Client: The target is a SPOR domain-containing protein: MTKYILVLYMCSMLSNNCPSSHYPGYQFETHTSCVEYGYRLAYGTFKNLEEMEEFEQEYIENSKIVVKFECKEINVPKPIVPPAKPKTNA

The starting nanobody is: QVQLVESGGGLVQPGGSLRLSCVASGFPVFTYAMNWFRQAPGKEREFVAGVRSWSGSTYYADSVKGRFTVSRDDAKNTVYLQMNSLKPEDTGVYYCKRIRRRPEYDLWGQGTQVTVSS

Structure prediction before any mutation:
């Protein structure tokens, strides 16, 4: 069963390196839904960079920091579904 | 709407355990440092434990090291405080706080009561 995971990266456009990544644990059924959420999350993360303890404001500007994301395909084993039980409607 | 909601407090005997939850709404929890504070009756709020933005590294007040564990589940947008080996001096209202670089913009939850008593 195909799912997609969202990975965020802190990248320097000065050095062209992405030394830091973060996997927040979201899973998506489709690539499109992952990408749509990825843009929102990357923007929100970038907007909050100055609040993060790891990053000084001067470092963000001088290293030309951007937040990038990737939607990676993963294959999840098909679940073993127990036989459906009859339901009694109320 | 941006908010923090704590839960999981209660009455427990000394030596017992509790797990508190702080559910964040309106922002991704990993983009801010998140701290737990507590306030005993008649006392000021005091820092308990926290988790840093992004990396998720944790830090603790000396009085709780080895007994309490903070963790963050980004997919559930929730911060947890696992409290073990509880003592009567741990009694108080526990607050979850979103930390910003400028403290005047910090956000607090409503608090959850923890009572450690025989």
């Amino acid at each position: 069963m195909t799912k997609y995971i969202l990975v965020l990266y802190m990248c320097s456009m000065l050095s062209n390196n992405c030394p830091s990544s973060h996997y927040p644990g979201y899973q998506f059924e489709t690539h499109t839904s992952c990408v749509e959420y990825g843009y929102r999350l990357a923007y929100g993360t970038f907007k909050n960079l100055e609040e993060m303890e790891e990053f000084e404001q001067e470092y963000i500007e001088n290293s030309k920091i951007v937040v990038k994301f990737e939607c990676k395909e993963i294959n999840v084993p098909k679940p073993i579904v127990p036989p459906a039980k009859p339901k009694t409607n109320a | 709407q941006v908010q923090l909601v704590e839960s999981g407090g209660g009455l427990v005997q000394p030596g017992g355990s509790l797990r508190l939850s702080c559910v964040a709404s309106g922002f991704p929890v990993f983009t801010y440092a998140m701290n737990w504070f507590r306030q005993a009756p008649g006392k000021e709020r005091e820092f308990v434990a926290g988790v840093r933005s992004w990396s998720g590294s944790t830090y603790y007040a000396d009085s709780v090291k080895g007994r309490f564990t903070v963790s963050r589940d980004d997919a559930k947008n929730t911060v947890y405080l696992q409290m073990n080996s509880l003592k009567p001096e741990d009694t108080g209202v526990y607050y979850c706080k979103r930390i910003r670089r400028r403290p005047e913009y910090d956000l607090w939850g409503q608090g959850t009561q923890v009572t450690v008593s025989s």

Consultant: Every structure and binding effect here is predicted by computation rather than measured.

Client: The first round is Tyr32Asn in the binder's CDR1, numbering sequentially along each chain. Is this variant predicted to bind more strongly?

Consultant: Yes, it appears to, and it becomes the parent sequence. Tyr32 hydrogen-bonds to target Asn48 and rests against Asn48 and Glu51, whereas Asn32 only grazes target Glu53. Binder Thr31 also loses its hydrogen bond to Asn48. However, binder Ala33 now meets target Glu53, and binder Arg52 and Trp54 gain contacts with target Glu54. Removing the bulky ring may let the loops settle against these glutamates.

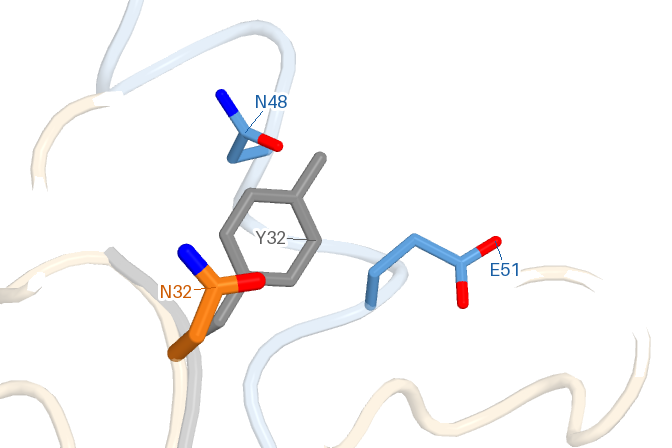
Tyr32Asn is shown with the old side chain in gray, the new one in orange, and target Asn48 and Glu51 in blue. Only one of the repeated predictions is pictured each time, with dashes for its possible hydrogen bonds; a bond that most other predictions lack is treated as absent in the text.

Client: Is the predicted effect of Ser53Tyr, in CDR2, on affinity positive, negative, or null?

Consultant: Strongly negative. Ser53 hydrogen-bonds to target Glu53 and Glu54. Tyrosine gives up those bonds and reaches instead toward target Thr45, Asn48 and Leu49, while binder Ala33 and Trp54 lose their new glutamate contacts. The ring is probably too large to sit where serine does.

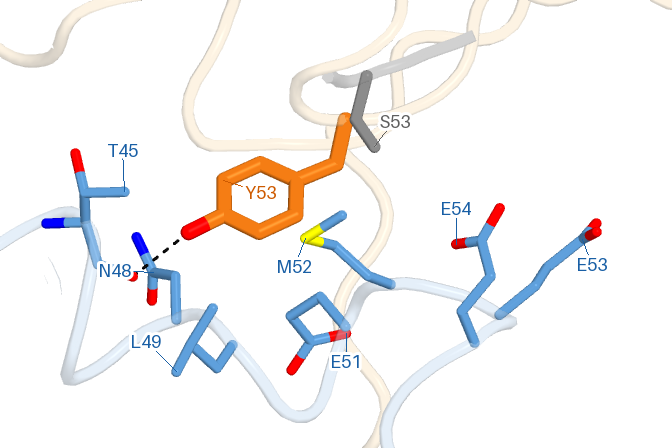
Ser53Tyr is shown with target Thr45, Asn48, Leu49, Met52, Glu53 and Glu54.

Client: In the model, does Arg102Ile, in CDR3, bind more tightly than the parent sequence does?

Consultant: No, less tightly. Arg102 forms salt bridges with target Glu50 and Glu51, and isoleucine finds no lasting contact. Binder Arg100 picks up a salt bridge to Glu51, but that apparently cannot replace a positive charge serving both glutamates.

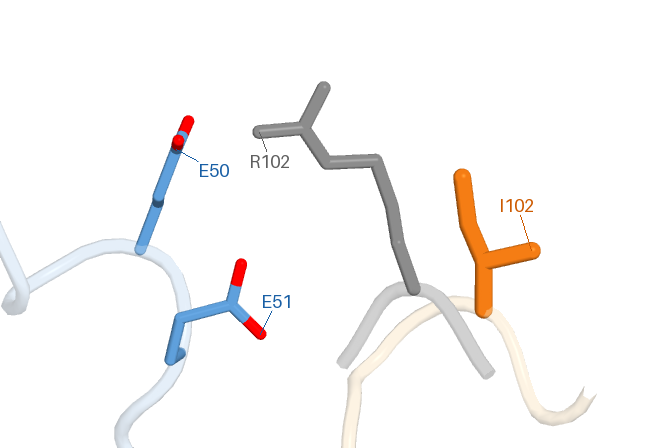
Arg102Ile is shown beside target Glu50 and Glu51.

Client: Does Phe30Pro, in CDR1, undermine what the parent sequence already does well?

Consultant: Yes, it is predicted to undermine it severely. Phe30 lies against target Leu8, His22, Pro24 and Leu41, a largely nonpolar patch. The proline variant cannot be placed with confidence, so its contacts are unknown. Plausibly, proline both uncovers the patch and distorts the loop.

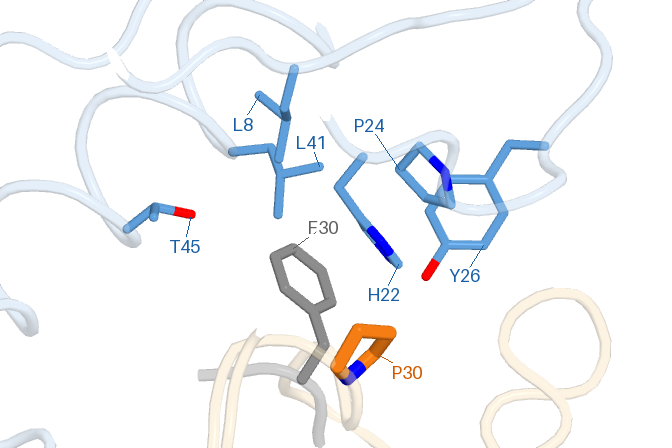
Phe30Pro is shown with target Leu8, His22, Pro24 and Leu41.

Client: Is the Arg100Gln variant, in CDR3, predicted to bind more strongly?

Consultant: No, it appears to bind more weakly. Glutamine still touches target Glu51 but lacks arginine's hydrogen bond to target Asn48, and the first round's gains at target Glu53 and Glu54 disappear. Losing a positive charge beside an acidic surface probably contributes.

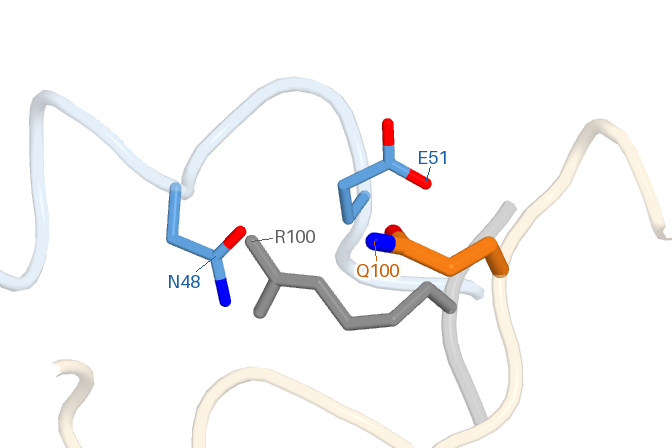
Arg100Gln is shown beside target Asn48 and Glu51.

Client: Is the computed effect of Phe30Trp + Asn32Ser, both in CDR1, positive, negative, or null?

Consultant: Positive, and both swaps enter the parent sequence. Trp30 covers the same patch as phenylalanine and adds a hydrogen bond to target Thr45, which its ring NH allows. Ser32, like asparagine, only brushes target Glu53, but neighbouring binder Ala33 gains a backbone hydrogen bond to that residue. Since the swaps arrive together, neither can take the credit alone.

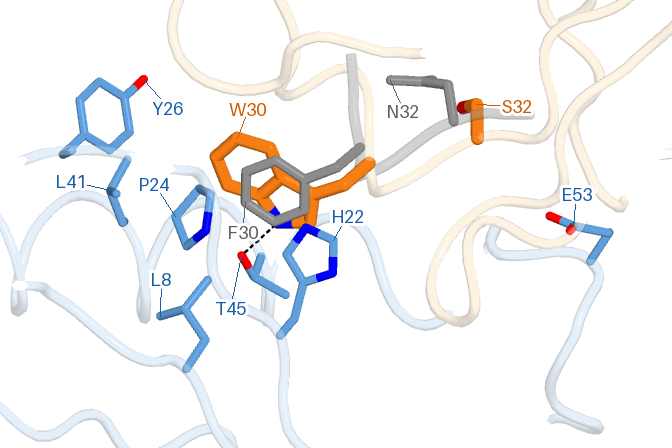
Phe30Trp + Asn32Ser is shown with target Leu8, His22, Pro24, Leu41, Thr45 and Glu53.

Client: Is Ser32Gly expected to bind more tightly than this new parent sequence?

Consultant: No, less tightly. Neither residue does more than skim target Glu53, but with glycine, binder Trp30 loses its bond to target Thr45, and binder Thr31 loses contact with target Thr45 and Met52. Glycine's flexibility may loosen CDR1, so a residue can matter while hardly touching the target.

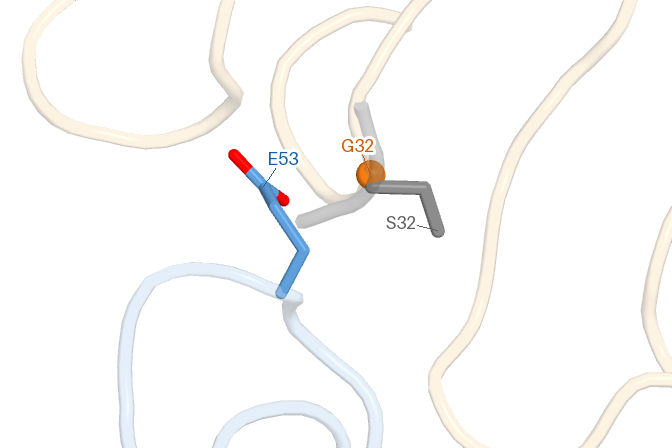
Ser32Gly is shown near target Glu53.

Client: Does Arg101Ser, in CDR3, undermine the parent sequence's predicted binding?

Consultant: Yes, it does. Serine keeps the backbone-to-backbone hydrogen bond with target Glu51 and adds another bond to that backbone. It loses arginine's bond to the backbone of target Glu50 and its contact with target Gln57, suggesting that reach or charge matters here.

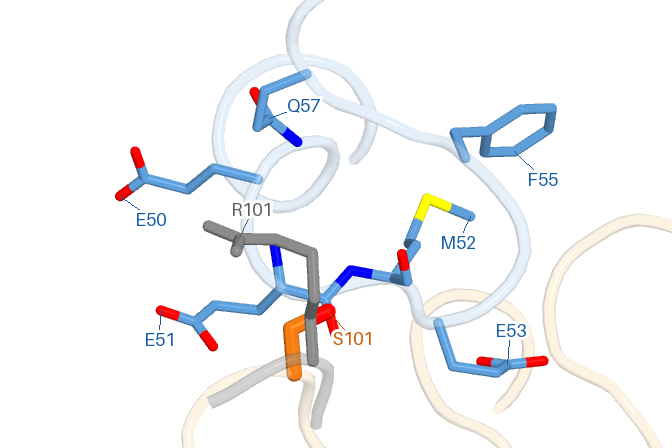
Arg101Ser is shown with target Glu50, Glu51 and Gln57.

Client: Is Trp30Phe + Ser55His, spanning CDR1 and CDR2, predicted to bind more strongly?

Consultant: No, it appears comparable, so the parent sequence stays. Phe30 holds the nonpolar patch without the bond to target Thr45. His55 gives up serine's hydrogen bonds to target Glu54 and lightly touches target Ser20, Ser21 and His22. New contacts elsewhere, including a backbone hydrogen bond from binder Asp74 to target Tyr26, may offset the losses.

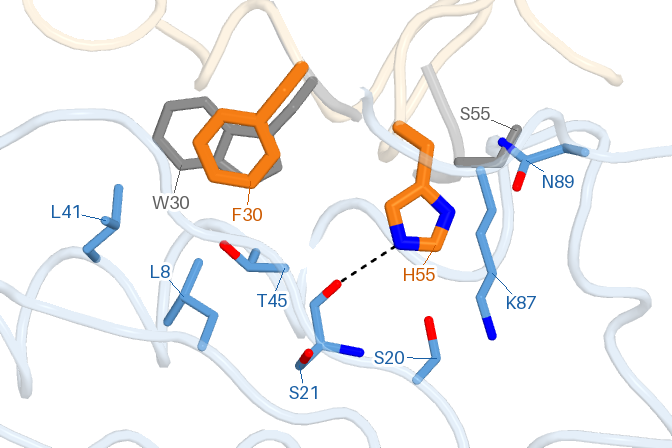
Trp30Phe + Ser55His is shown with target Leu8, Ser20, Ser21, Leu41 and Thr45.

Client: Is the modelled effect of Ser53Ala on affinity positive, negative, or null?

Consultant: Negative. Alanine rests against target Met52 but makes none of serine's hydrogen bonds to target Glu53 and Glu54, and binder Ala33 loses its hold on Glu53. Small size alone therefore seems insufficient at this CDR2 position. The hydroxyl, a good partner for carboxylates, probably matters too.

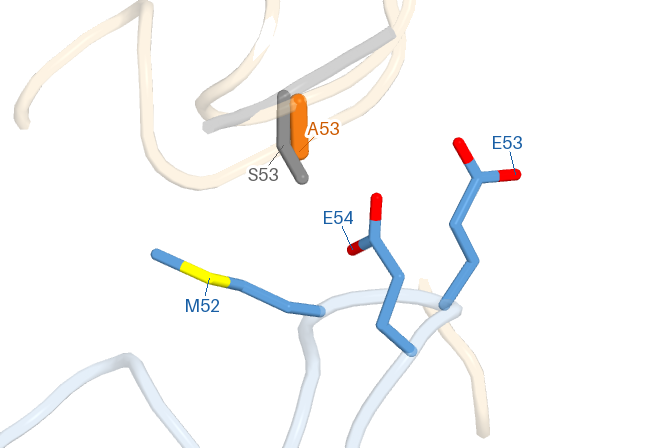
Ser53Ala is shown with target Met52, Glu53 and Glu54.

Client: Does Ser53His + Arg100Asn bind more tightly than the parent sequence in the predictions?

Consultant: No, far less tightly. His53 keeps a hydrogen bond to target Glu54 but loses those to target Glu53. Asn100 bonds to target Glu51 in place of Asn48 and carries no charge. Other swaps at each position have already fared poorly, so both may contribute, but their shares cannot be separated.

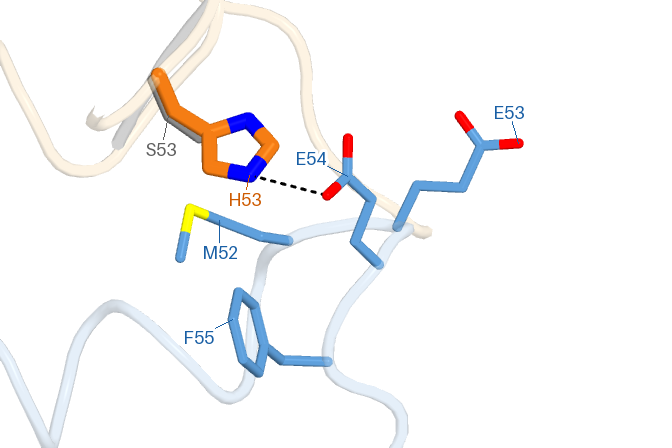
The Ser53His swap is shown with target Met52, Glu53, Glu54 and Phe55.

Client: Does Ser55Lys, in CDR2, undermine what the parent sequence does well?

Consultant: No, it is predicted to keep pace, though it is not carried forward. Lysine loses serine's hydrogen bonds to target Glu54, forms no salt bridge, and only grazes target Ser20. Together with the His55 round, this suggests that those bonds are dispensable, and that extra positive charge needs a well-placed partner to help.

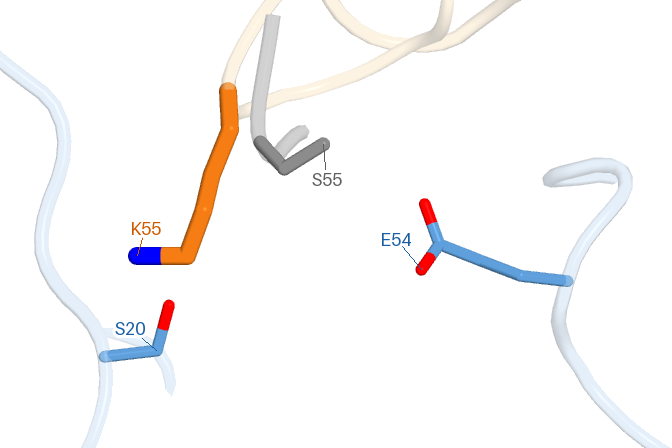
Ser55Lys is shown with target Ser20 and Glu54.

Client: Is the Arg101Phe variant predicted to bind more strongly?

Consultant: No, it appears to bind far more weakly. Phenylalanine retains the contacts with target Glu51 and Gln57, losing only the hydrogen bond to the backbone of target Glu50. The contacts alone do not explain so large a drop. Serine and phenylalanine both remove the charge, and a nonpolar ring may suit these polar surroundings even less.

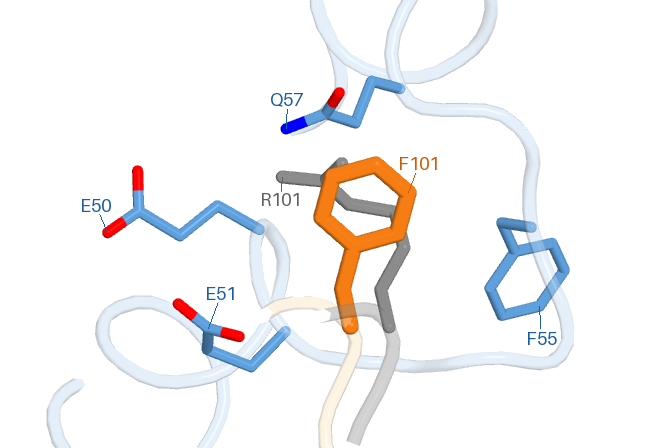
Arg101Phe is shown with target Glu50, Glu51, Phe55 and Gln57.

Client: Is the expected effect of Pro28Val, in CDR1, positive, negative, or null?

Consultant: Essentially null, so the parent sequence stays. Proline makes glancing contact with target Gly44 and Asn48, and valine with target Tyr26 and Leu41, as might be expected at the rim of an interface. Binder Trp30 still touches target Thr45 but no longer hydrogen-bonds to it, hinting that this bond is not essential.

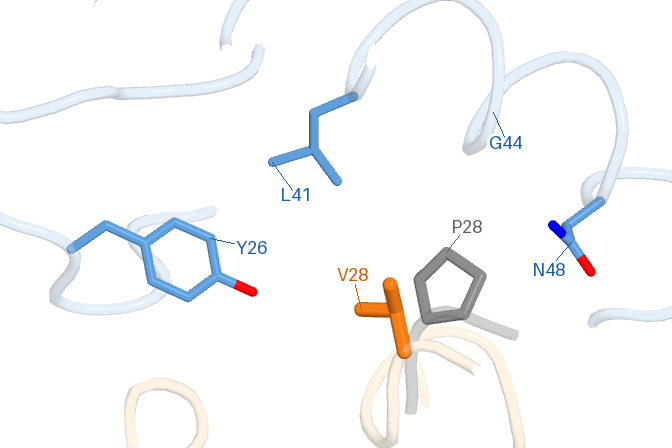
Pro28Val is shown with target Tyr26, Leu41, Gly44 and Asn48.

Client: Is Arg100Ser + Tyr105Phe, both in CDR3, modelled to bind more tightly than the parent sequence?

Consultant: No, much less tightly. Ser100 hydrogen-bonds to target Glu51 but loses arginine's packing there and its bond to target Asn48. Phe105 scarcely reaches Glu51, which tyrosine lies against. The pair seems to weaken the loop's grip around that glutamate, though neither swap is isolated.

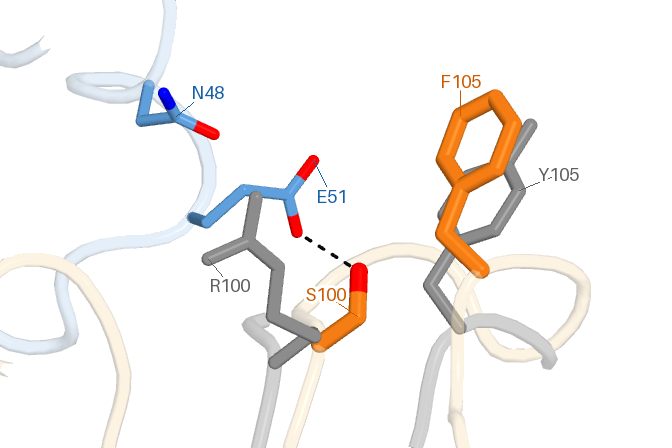
Arg100Ser + Tyr105Phe is shown beside target Asn48 and Glu51.

Client: Does Arg100Glu + Tyr105Trp undermine the parent sequence's predicted binding?

Consultant: Yes, badly. Trp105 keeps tyrosine's contact with target Glu51, but Glu100 puts a negative charge beside that glutamate and loses the bond to target Asn48. Binder Arg101 and Arg102 also lose their backbone hydrogen bonds to Glu51. Repulsion is a likely cause, although the larger ring may contribute.

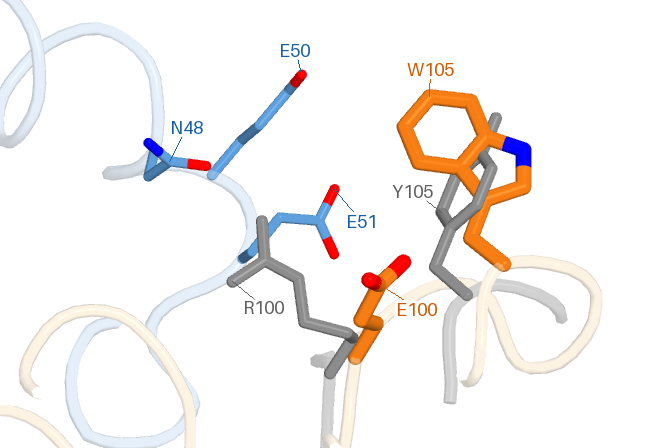
Arg100Glu + Tyr105Trp is shown with target Asn48, Glu50 and Glu51.

Client: Which design comes out best overall?

Consultant: The one carrying Phe30Trp + Tyr32Ser relative to the start, with position 32 reached by way of asparagine. It is predicted to bind far better than the starting nanobody, with moderate confidence in the modelled interface.

Its sequence is: QVQLVESGGGLVQPGGSLRLSCVASGFPVWTSAMNWFRQAPGKEREFVAGVRSWSGSTYYADSVKGRFTVSRDDAKNTVYLQMNSLKPEDTGVYYCKRIRRRPEYDLWGQGTQVTVSS

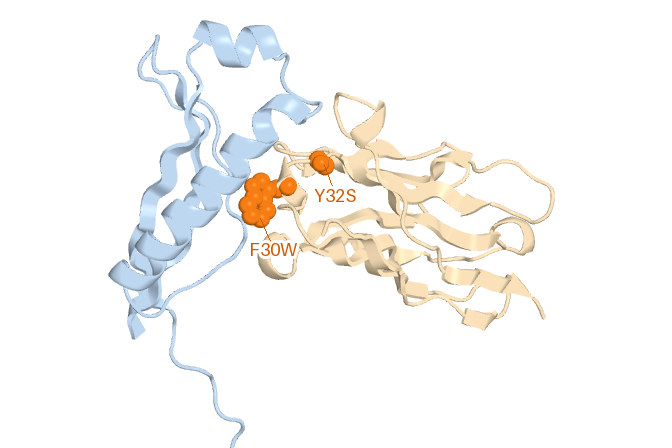
The whole final complex is shown with the target in pale blue, the binder in pale orange, and the side chains from Phe30Trp + Tyr32Ser as orange spheres.

Client: What does this target want from a binder?

Consultant: The predictions favor aromatic rings on its nonpolar surface, with hydrogen-bond donors and positive charge along its acidic stretch from Glu50 to Glu54.

Binder position 30 suits tryptophan or phenylalanine against target Leu8, His22, Pro24 and Leu41. Binder Trp54 fills a broad neighbouring site that includes target Met10, His22 and Met52, while framework Asp74 and Ala75 hold the target loop around Pro24. These last three are never swapped, so their importance is inferred from contacts alone.

Along the acidic stretch, the predictions favor serine at binder position 53, small and able to bond to target Glu53 and Glu54, and arginines at binder positions 100, 101 and 102 around target Asn48, Glu50 and Glu51, with binder Tyr105 alongside. Binder position 32 does best with a small polar residue, while 28 and 55 tolerate the swaps tried without gaining from them.

In the binder, they argue against proline at 30, tyrosine or glycine at 32, adding bulk or removing the hydroxyl at 53, and trading any of those CDR3 arginines for a neutral or acidic residue.